Designing a minibinder against a Rhodovibrionaceae antitoxin

Oily side chains and charged ones make conflicting demands on a binder. The first favor being buried, while the second resist leaving water unless they find a partner. The site here has both, with aromatic and aliphatic residues lying among arginines on helices and loops. It belongs to a TIGR02293 family antitoxin from a Rhodovibrionaceae toxin-antitoxin system, and the sequence may cover just one domain.

Target sequence: MALVLKADEYLAAQKAAEPSEHLPVVDLVRNGLPVSLVEEAAGRLGVSLQDLTSLGILAARTVAHSRKQGRFSPQQSDRVSRFFRVFQHGVDTFGSSDRARRWFERPTRALGGSRPVDLLDTDEGAGLVDDLLTRIDHGLAA

Starting binder: SLGERVVAALRRRLSGLTPRQERIFERRAPAIRETKDIVGEIIEQGILTEREYFRLNRRMLARHLEELRAALRA

Structure prediction before any mutation:
Amino acid sequence: MALVLKADEYLAAQKAAEPSEHLPVVDLVRNGLPVSLVEEAAGRLGVSLQDLTSLGILAARTVAHSRKQGRFSPQQSDRVSRFFRVFQHGVDTFGSSDRARRWFERPTRALGGSRPVDLLDTDEGAGLVDDLLTRIDHGLAA
Amino acid sequence: SLGERVVAALRRRLSGLTPRQERIFERRAPAIRETKDIVGEIIEQGILTEREYFRLNRRMLARHLEELRAALRA
């Protein structure tokens, strides 16, 4: 029987402290994320599928194709999953999705003038953005 | 810059340092400056106001002082 995760369970698993709690996310990405799951998870983070295309995470043609198939490909699911993980961190850091999005879309000197969103196309780039958010957390936290 | 202002404020509150303690502070100051300059850019860009920054992180300065004092005692 295929594992079924609701959007809130998916996002909670991405934030879980225990590595084994991430395994359902791994399994879903390998099988391709349902479009409905991606829509619901994005909505909980304050963004739409259209926003994901505006941010460069998904191409508009990919969204159209995936709606017909019901699922994203594993490769596109990995891109979306990576975005959700880092963007969740940004929302936590800045206190709202609007602030997080503004930060993600603006060039920052700490990333050599790159926009954080533009670095999410690779795992290495996402790691740099995630590390920067952690540094900002320490600069923001008591 | 915000980083320079924060380091200066920390230096004022940590008066009377021994030479060893001064070396520890000077080793840590660049990282503190850099982190606060990143936050300063966020404020400059209008993503957060200075008030919103301190509201989200009410104990920012106190935490840095506490960490520095602990490092200075070691």

Every structure and binding outcome here is a computational estimate, and none has been measured. A script picks the mutations, and each variant is built on the best design so far and compared with it. All mutations are in the 74-residue binder, so any residue numbered above 74 is the target's. At the outset, the binder has no reliable predicted position on the target.

1. Is E41K worth making? Result: probably not; binding is predicted to fall. The mutation turns a negative charge on the binder's second helix into a positive one. That could be unwelcome near an arginine-rich surface, but neither design docks convincingly, so there are no contacts to check the idea against.

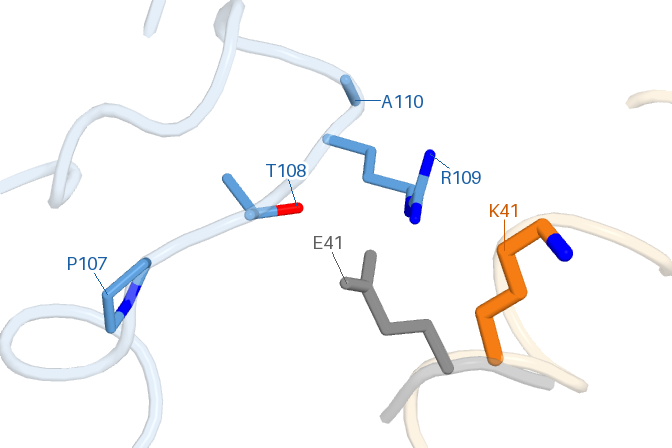
E41K with target residues P107, T108, R109 and A110, showing the old side chain in gray, the new one in orange and the target in blue. In every panel, a dashed line is a polar contact in that particular model; the discussion ignores those that don't recur across predictions.

2. Do E44R and G46Q together strengthen binding? Result: no, predicted binding gets weaker. One reverses a charge on helix 2, and the other replaces a flexible glycine in the following loop. The binder's placement stays uncertain, and neither mutation can be blamed alone.

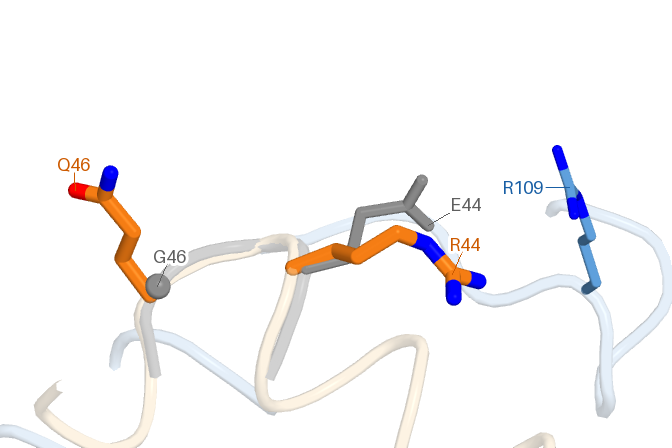
E44R and G46Q with target residue R109.

3. Is the pairing of I42V and Y53F an upgrade? Result: no, more of a predicted sidegrade. Position 42 on helix 2 loses a methyl group, and position 53 on helix 3 loses a hydroxyl. These small trims leave the docking unresolved, and the starting design stays in place.

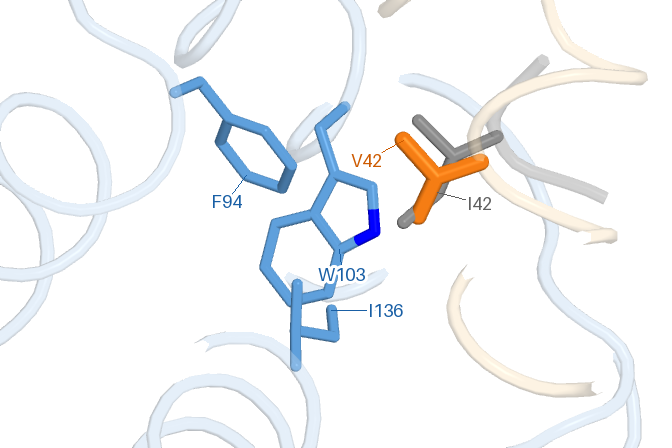
I42V with target residues F94, W103 and I136.

4. Does E41L leave affinity intact? Result: no, predicted affinity drops. Leucine removes the helix 2 charge without reversing it, yet it also loses ground. This suggests that glutamate offers something useful, although no dependable model of the complex shows what.

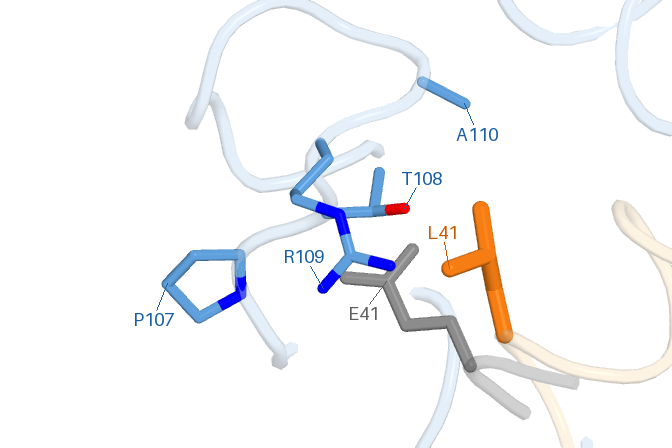
E41L with target residues P107, T108, R109 and A110.

5. Does I42L improve binding? Result: no, it makes predicted binding worse. Leucine matches isoleucine in size but branches farther from the backbone. Shape may matter at this helix 2 position, though the binder still lacks a settled placement.

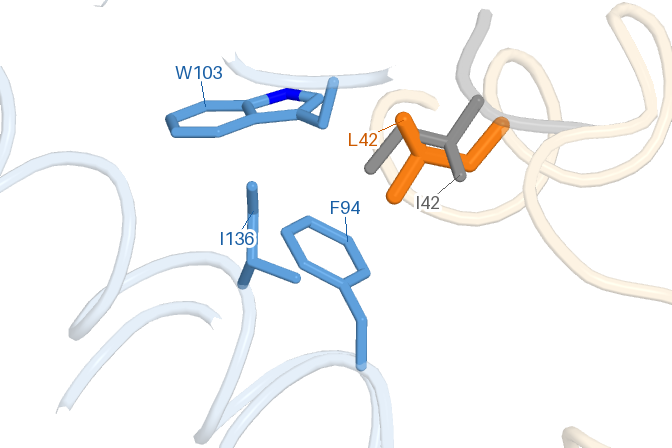
I42L with target residues F94, W103 and I136.

6. Would I47W be worth it? Result: probably not; weaker binding is expected. Tryptophan puts a large, rigid double ring into the loop between helices 2 and 3. It may be too bulky, but the docking is too uncertain to show a clash.

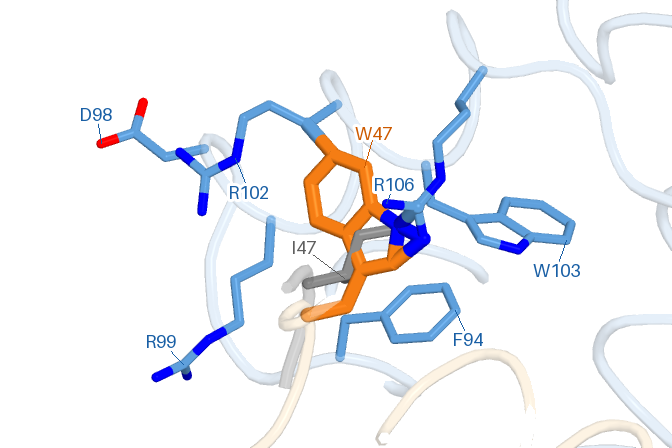
I47W with target residues F94, D98, R99, R102, W103 and R106.

7. Does L48F strengthen binding? Result: no, predicted binding stays about the same. This loop position appears to tolerate a ring in place of leucine, at least in a binder with no clear docking position. The mutation is not kept.

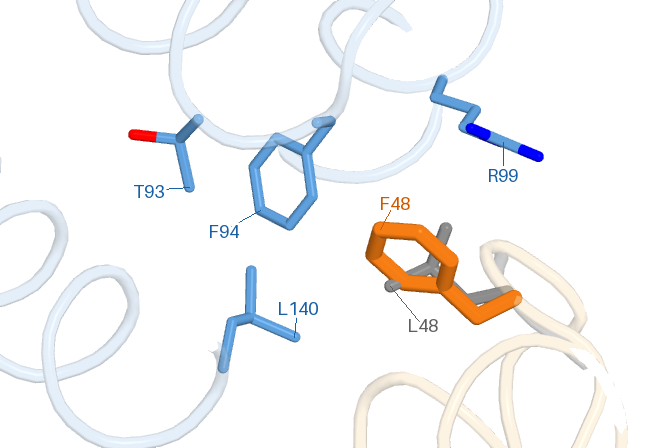
L48F with target residues T93, F94, R99 and L140.

8. Is E41R an upgrade? Result: no, it is a predicted downgrade, again without trustworthy contacts. Lysine, leucine and arginine have now all fared worse than glutamate here. The simplest inference covering them all is that losing the negative charge carries a cost.

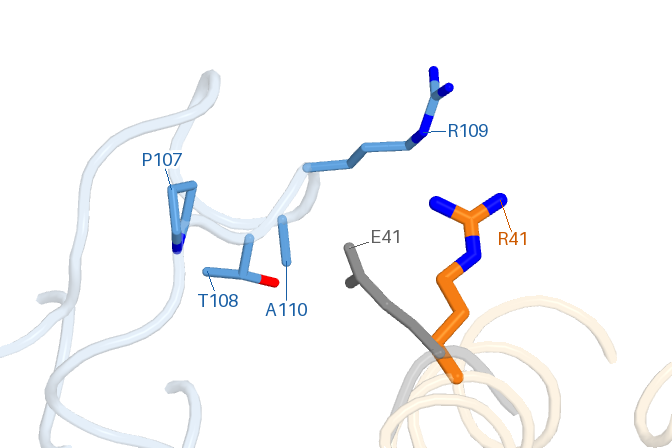
E41R with target residues P107, T108, R109 and A110.

9. Does K36F leave affinity where it was? Result: no, predicted affinity increases greatly. The binder now docks convincingly, with F36 on helix 2 resting against the target's G139 and L140. Glycine leaves room for a flat ring to approach the backbone, and leucine offers an oily surface, so phenylalanine plausibly suits this loop better than a charged lysine. K36F is carried forward.

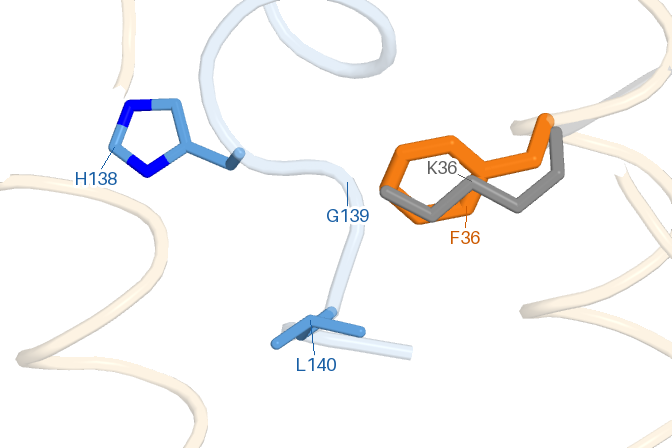
K36F with target residues H138, G139 and L140.

10. Does L56V improve binding? Result: no, it makes predicted binding much worse. L56 on helix 3 lies against the target's F94 and G95, whereas valine only grazes T93. The shorter side chain apparently cannot reach the same surface, and its branching near the backbone also makes it a poorer helix former.

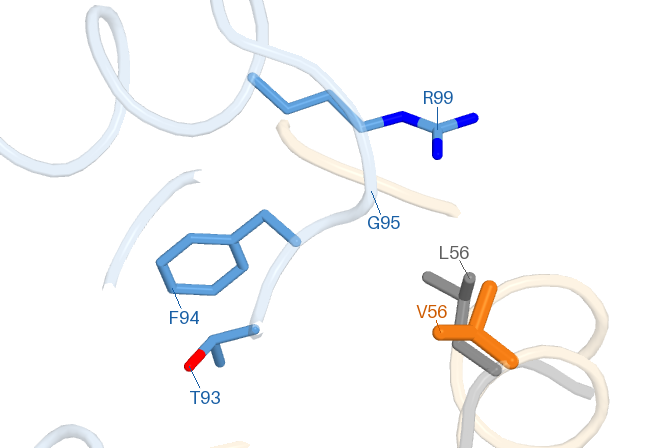
L56V with target residues T93, F94, G95 and R99.

11. Are A31L and L48Y worth making together? Result: probably not; binding is predicted to fall. On helix 2, A31 only brushes the target's R135 and A142, while leucine sits firmly against A142. In the loop, tyrosine keeps L48's contact with target F94 but loses R99. The binder's I47 picks up F94, while L56 loses both F94 and G95. Displacing L56 may be the cost, though the two mutations cannot be separated.

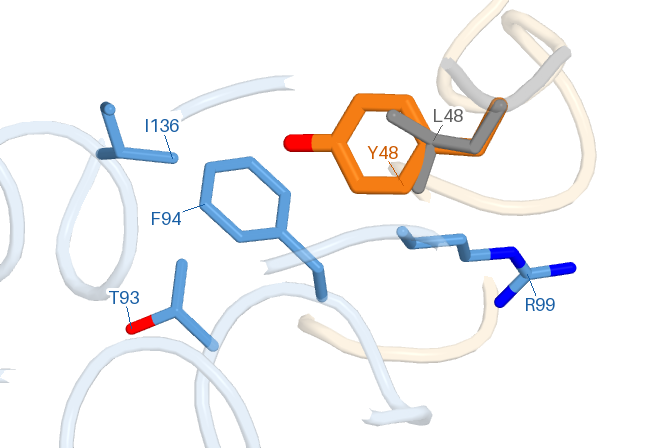
L48Y with target residues T93, F94, R99 and I136.

12. Does H64D strengthen binding? Result: yes, predicted binding gets stronger. Like histidine, the aspartate on helix 3 hydrogen-bonds to the target's H138 and nestles against H138, L140 and A141. The new contact is nearby, between the binder's L61 and target G139. A compact hydrogen-bond acceptor may let the helix sit closer to this loop. H64D joins K36F in the best design so far.

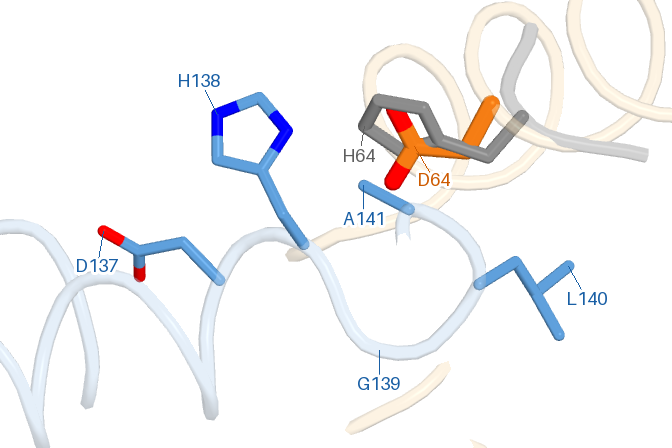
H64D with target residues D137, H138, G139, L140 and A141.

13. Is V39F an upgrade? Result: no, it is a large predicted downgrade. Valine on helix 2 makes only glancing contact with the target's I136, and phenylalanine presses against it. The binder's I32 also gains target L140, and E41 gains a hydrogen bond and packing with T108. But T35 loses its packing on target R135, F36 loses G139, and I42 loses W103. The ring seems to wedge the helix out of its better position.

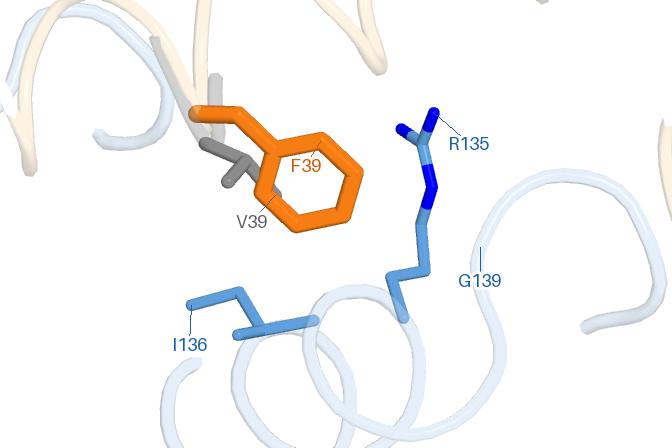
V39F with target residues R135, I136 and G139.

14. Do M60P and R69E leave affinity unchanged? Result: no, predicted affinity increases. Both are on helix 3, where proline keeps methionine's contact with the target's H138 and position 69 has no lasting target contact before or after. Elsewhere, the binder's E41 gains a salt bridge to target R109. Proline might reshape the helix, and the charge reversal might suit the arginine-rich site, but neither can be credited alone. Both are carried forward.

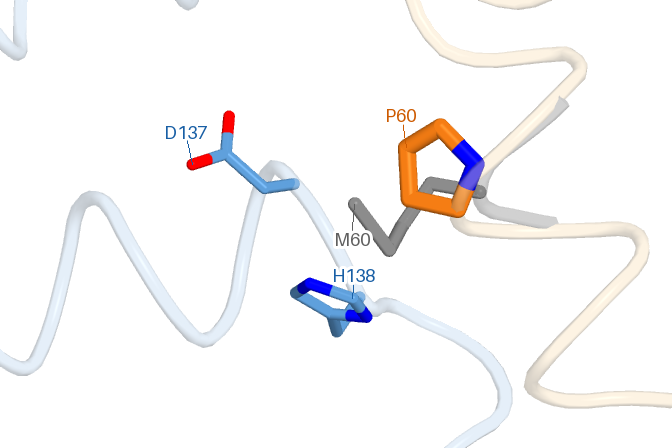
M60P with target residues D137 and H138.

15. Does R28N improve binding? Result: no, predicted binding is far worse. R28 on helix 2 just reaches the target's A142, and asparagine makes no stable contact. The binder's E41 gains a hydrogen bond to target T108, but I32 loses its packing on A142, T35 on R135, and L61 on L140. Arginine's own light touch hardly explains this; it may instead support the binder's shape, as asparagine is less comfortable in a helix.

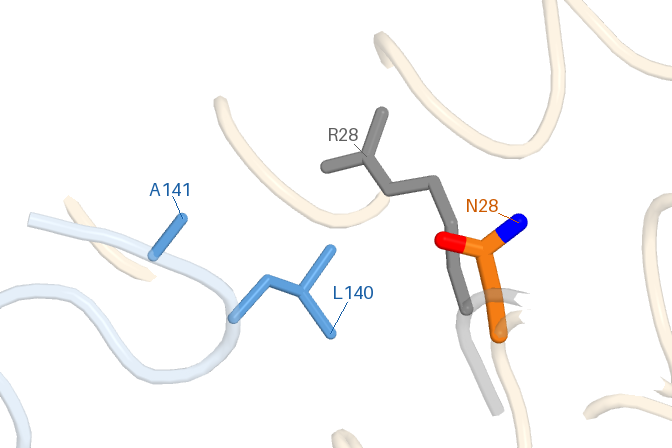
R28N with target residues L140 and A141.

16. Is R63E worth a try? Result: probably not; binding is predicted to fall sharply. Neither side chain at this helix 3 position holds on to the target. Even so, the binder's I32 loses its packing on target A142, T35 on R135, and P60 on H138, while E41 gains packing on R109 and hydrogen bonds to T108 and the R109 backbone. The effect looks indirect, perhaps arising from a second negative charge right beside the binder's D64.

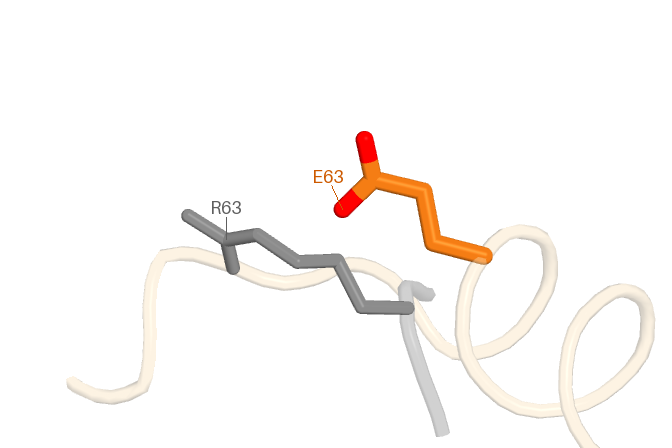
R63E with the old binder laid onto the new pose, and no target residue close enough to draw.

17. Do I32Y and I42F strengthen binding? Result: no, predicted binding gets weaker. Both put rings on helix 2. Tyrosine keeps I32's contact with the target's L140 but gives up A142, while phenylalanine touches the same F94, W103 and I136 as I42. The binder's E41 adds hydrogen bonds to target T108 and the R109 backbone. The extra bulk may fit less snugly, but which mutation is responsible remains open.

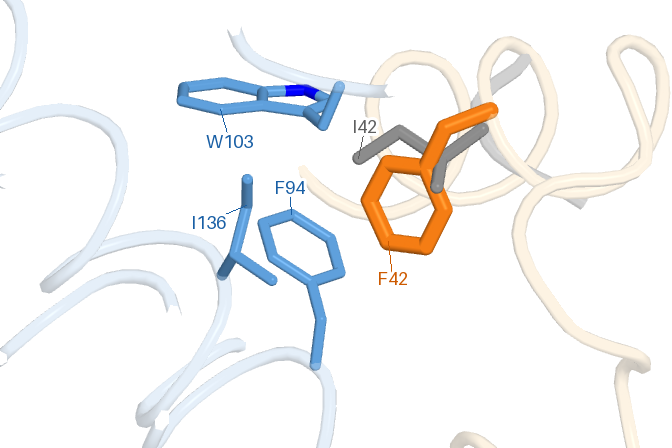
I42F with target residues F94, W103 and I136.

18. Is L65Q an upgrade? Result: no, a steep downgrade is predicted. Leucine and glutamine on helix 3 both merely skim the target's L140. However, the binder's D64 loses its hydrogen bond to target H138, with R63 bonding there instead, and I32 loses A142, while E41 gains packing on R109. Leucine may help hold the helices in an arrangement that a polar side chain cannot maintain.

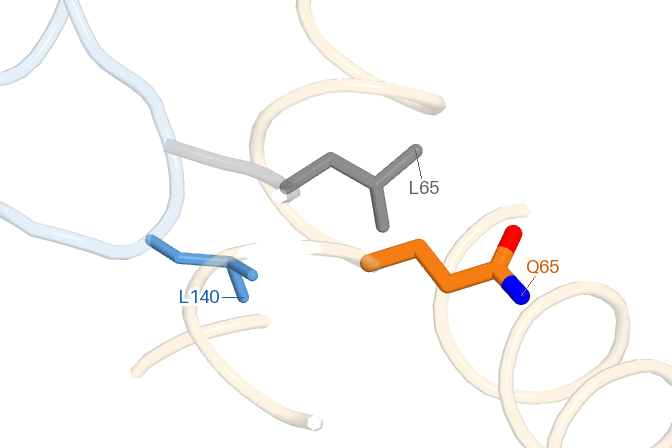
L65Q with target residue L140.

The best design overall is variant 14, carrying K36F, M60P, H64D and R69E. It has a confidently modelled interface and is predicted to bind far better than the start.

Final binder: SLGERVVAALRRRLSGLTPRQERIFERRAPAIRETFDIVGEIIEQGILTEREYFRLNRRPLARDLEELEAALRA

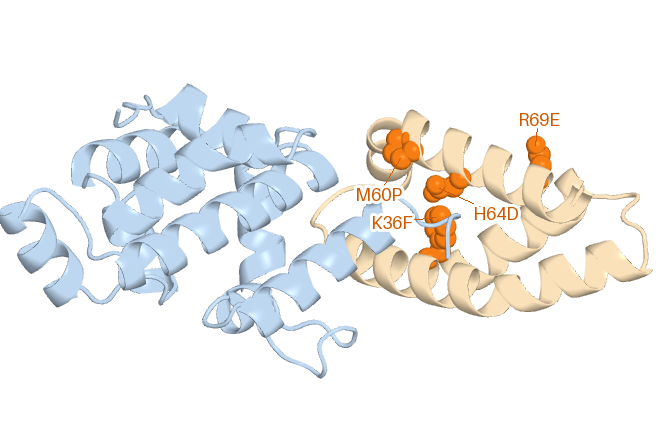
The whole final complex, with the target in pale blue, the binder in pale orange and the side chains that differ from the start as orange spheres.

What does this target want? The predictions favor an aromatic ring at binder position 36, against the target's G139 and L140, and a small acceptor such as D64 beside H138. The binder's I32, P60 and L61 pack along that same target loop. Aliphatic side chains cover the neighboring hydrophobic surface: I42 meets target F94, W103 and I136, I38 meets A110, L132 and I136, I47 meets R99, R102 and W103, and L48 and L56 both reach F94.

Acids are favored where they can pair with target arginines, as the binder's E34 does with R135, E41 with R109, and E52 with R99. Hydrogen bonds complete the modelled interface, from binder T35 to target R135, Y53 to the I136 backbone, D64 to the A141 backbone, and the G46 backbone to R102.

The predictions argue against shortening L56, enlarging V39 or adding rings at 32 and 42 together. With less certainty, since those variants never docked clearly, they also disfavor removing E41's charge, changing I42 to leucine or putting tryptophan at 47. The binder's R28, R63 and L65 are best kept too: they make little or no contact with the target, yet the replacement tried at each brings a large predicted loss.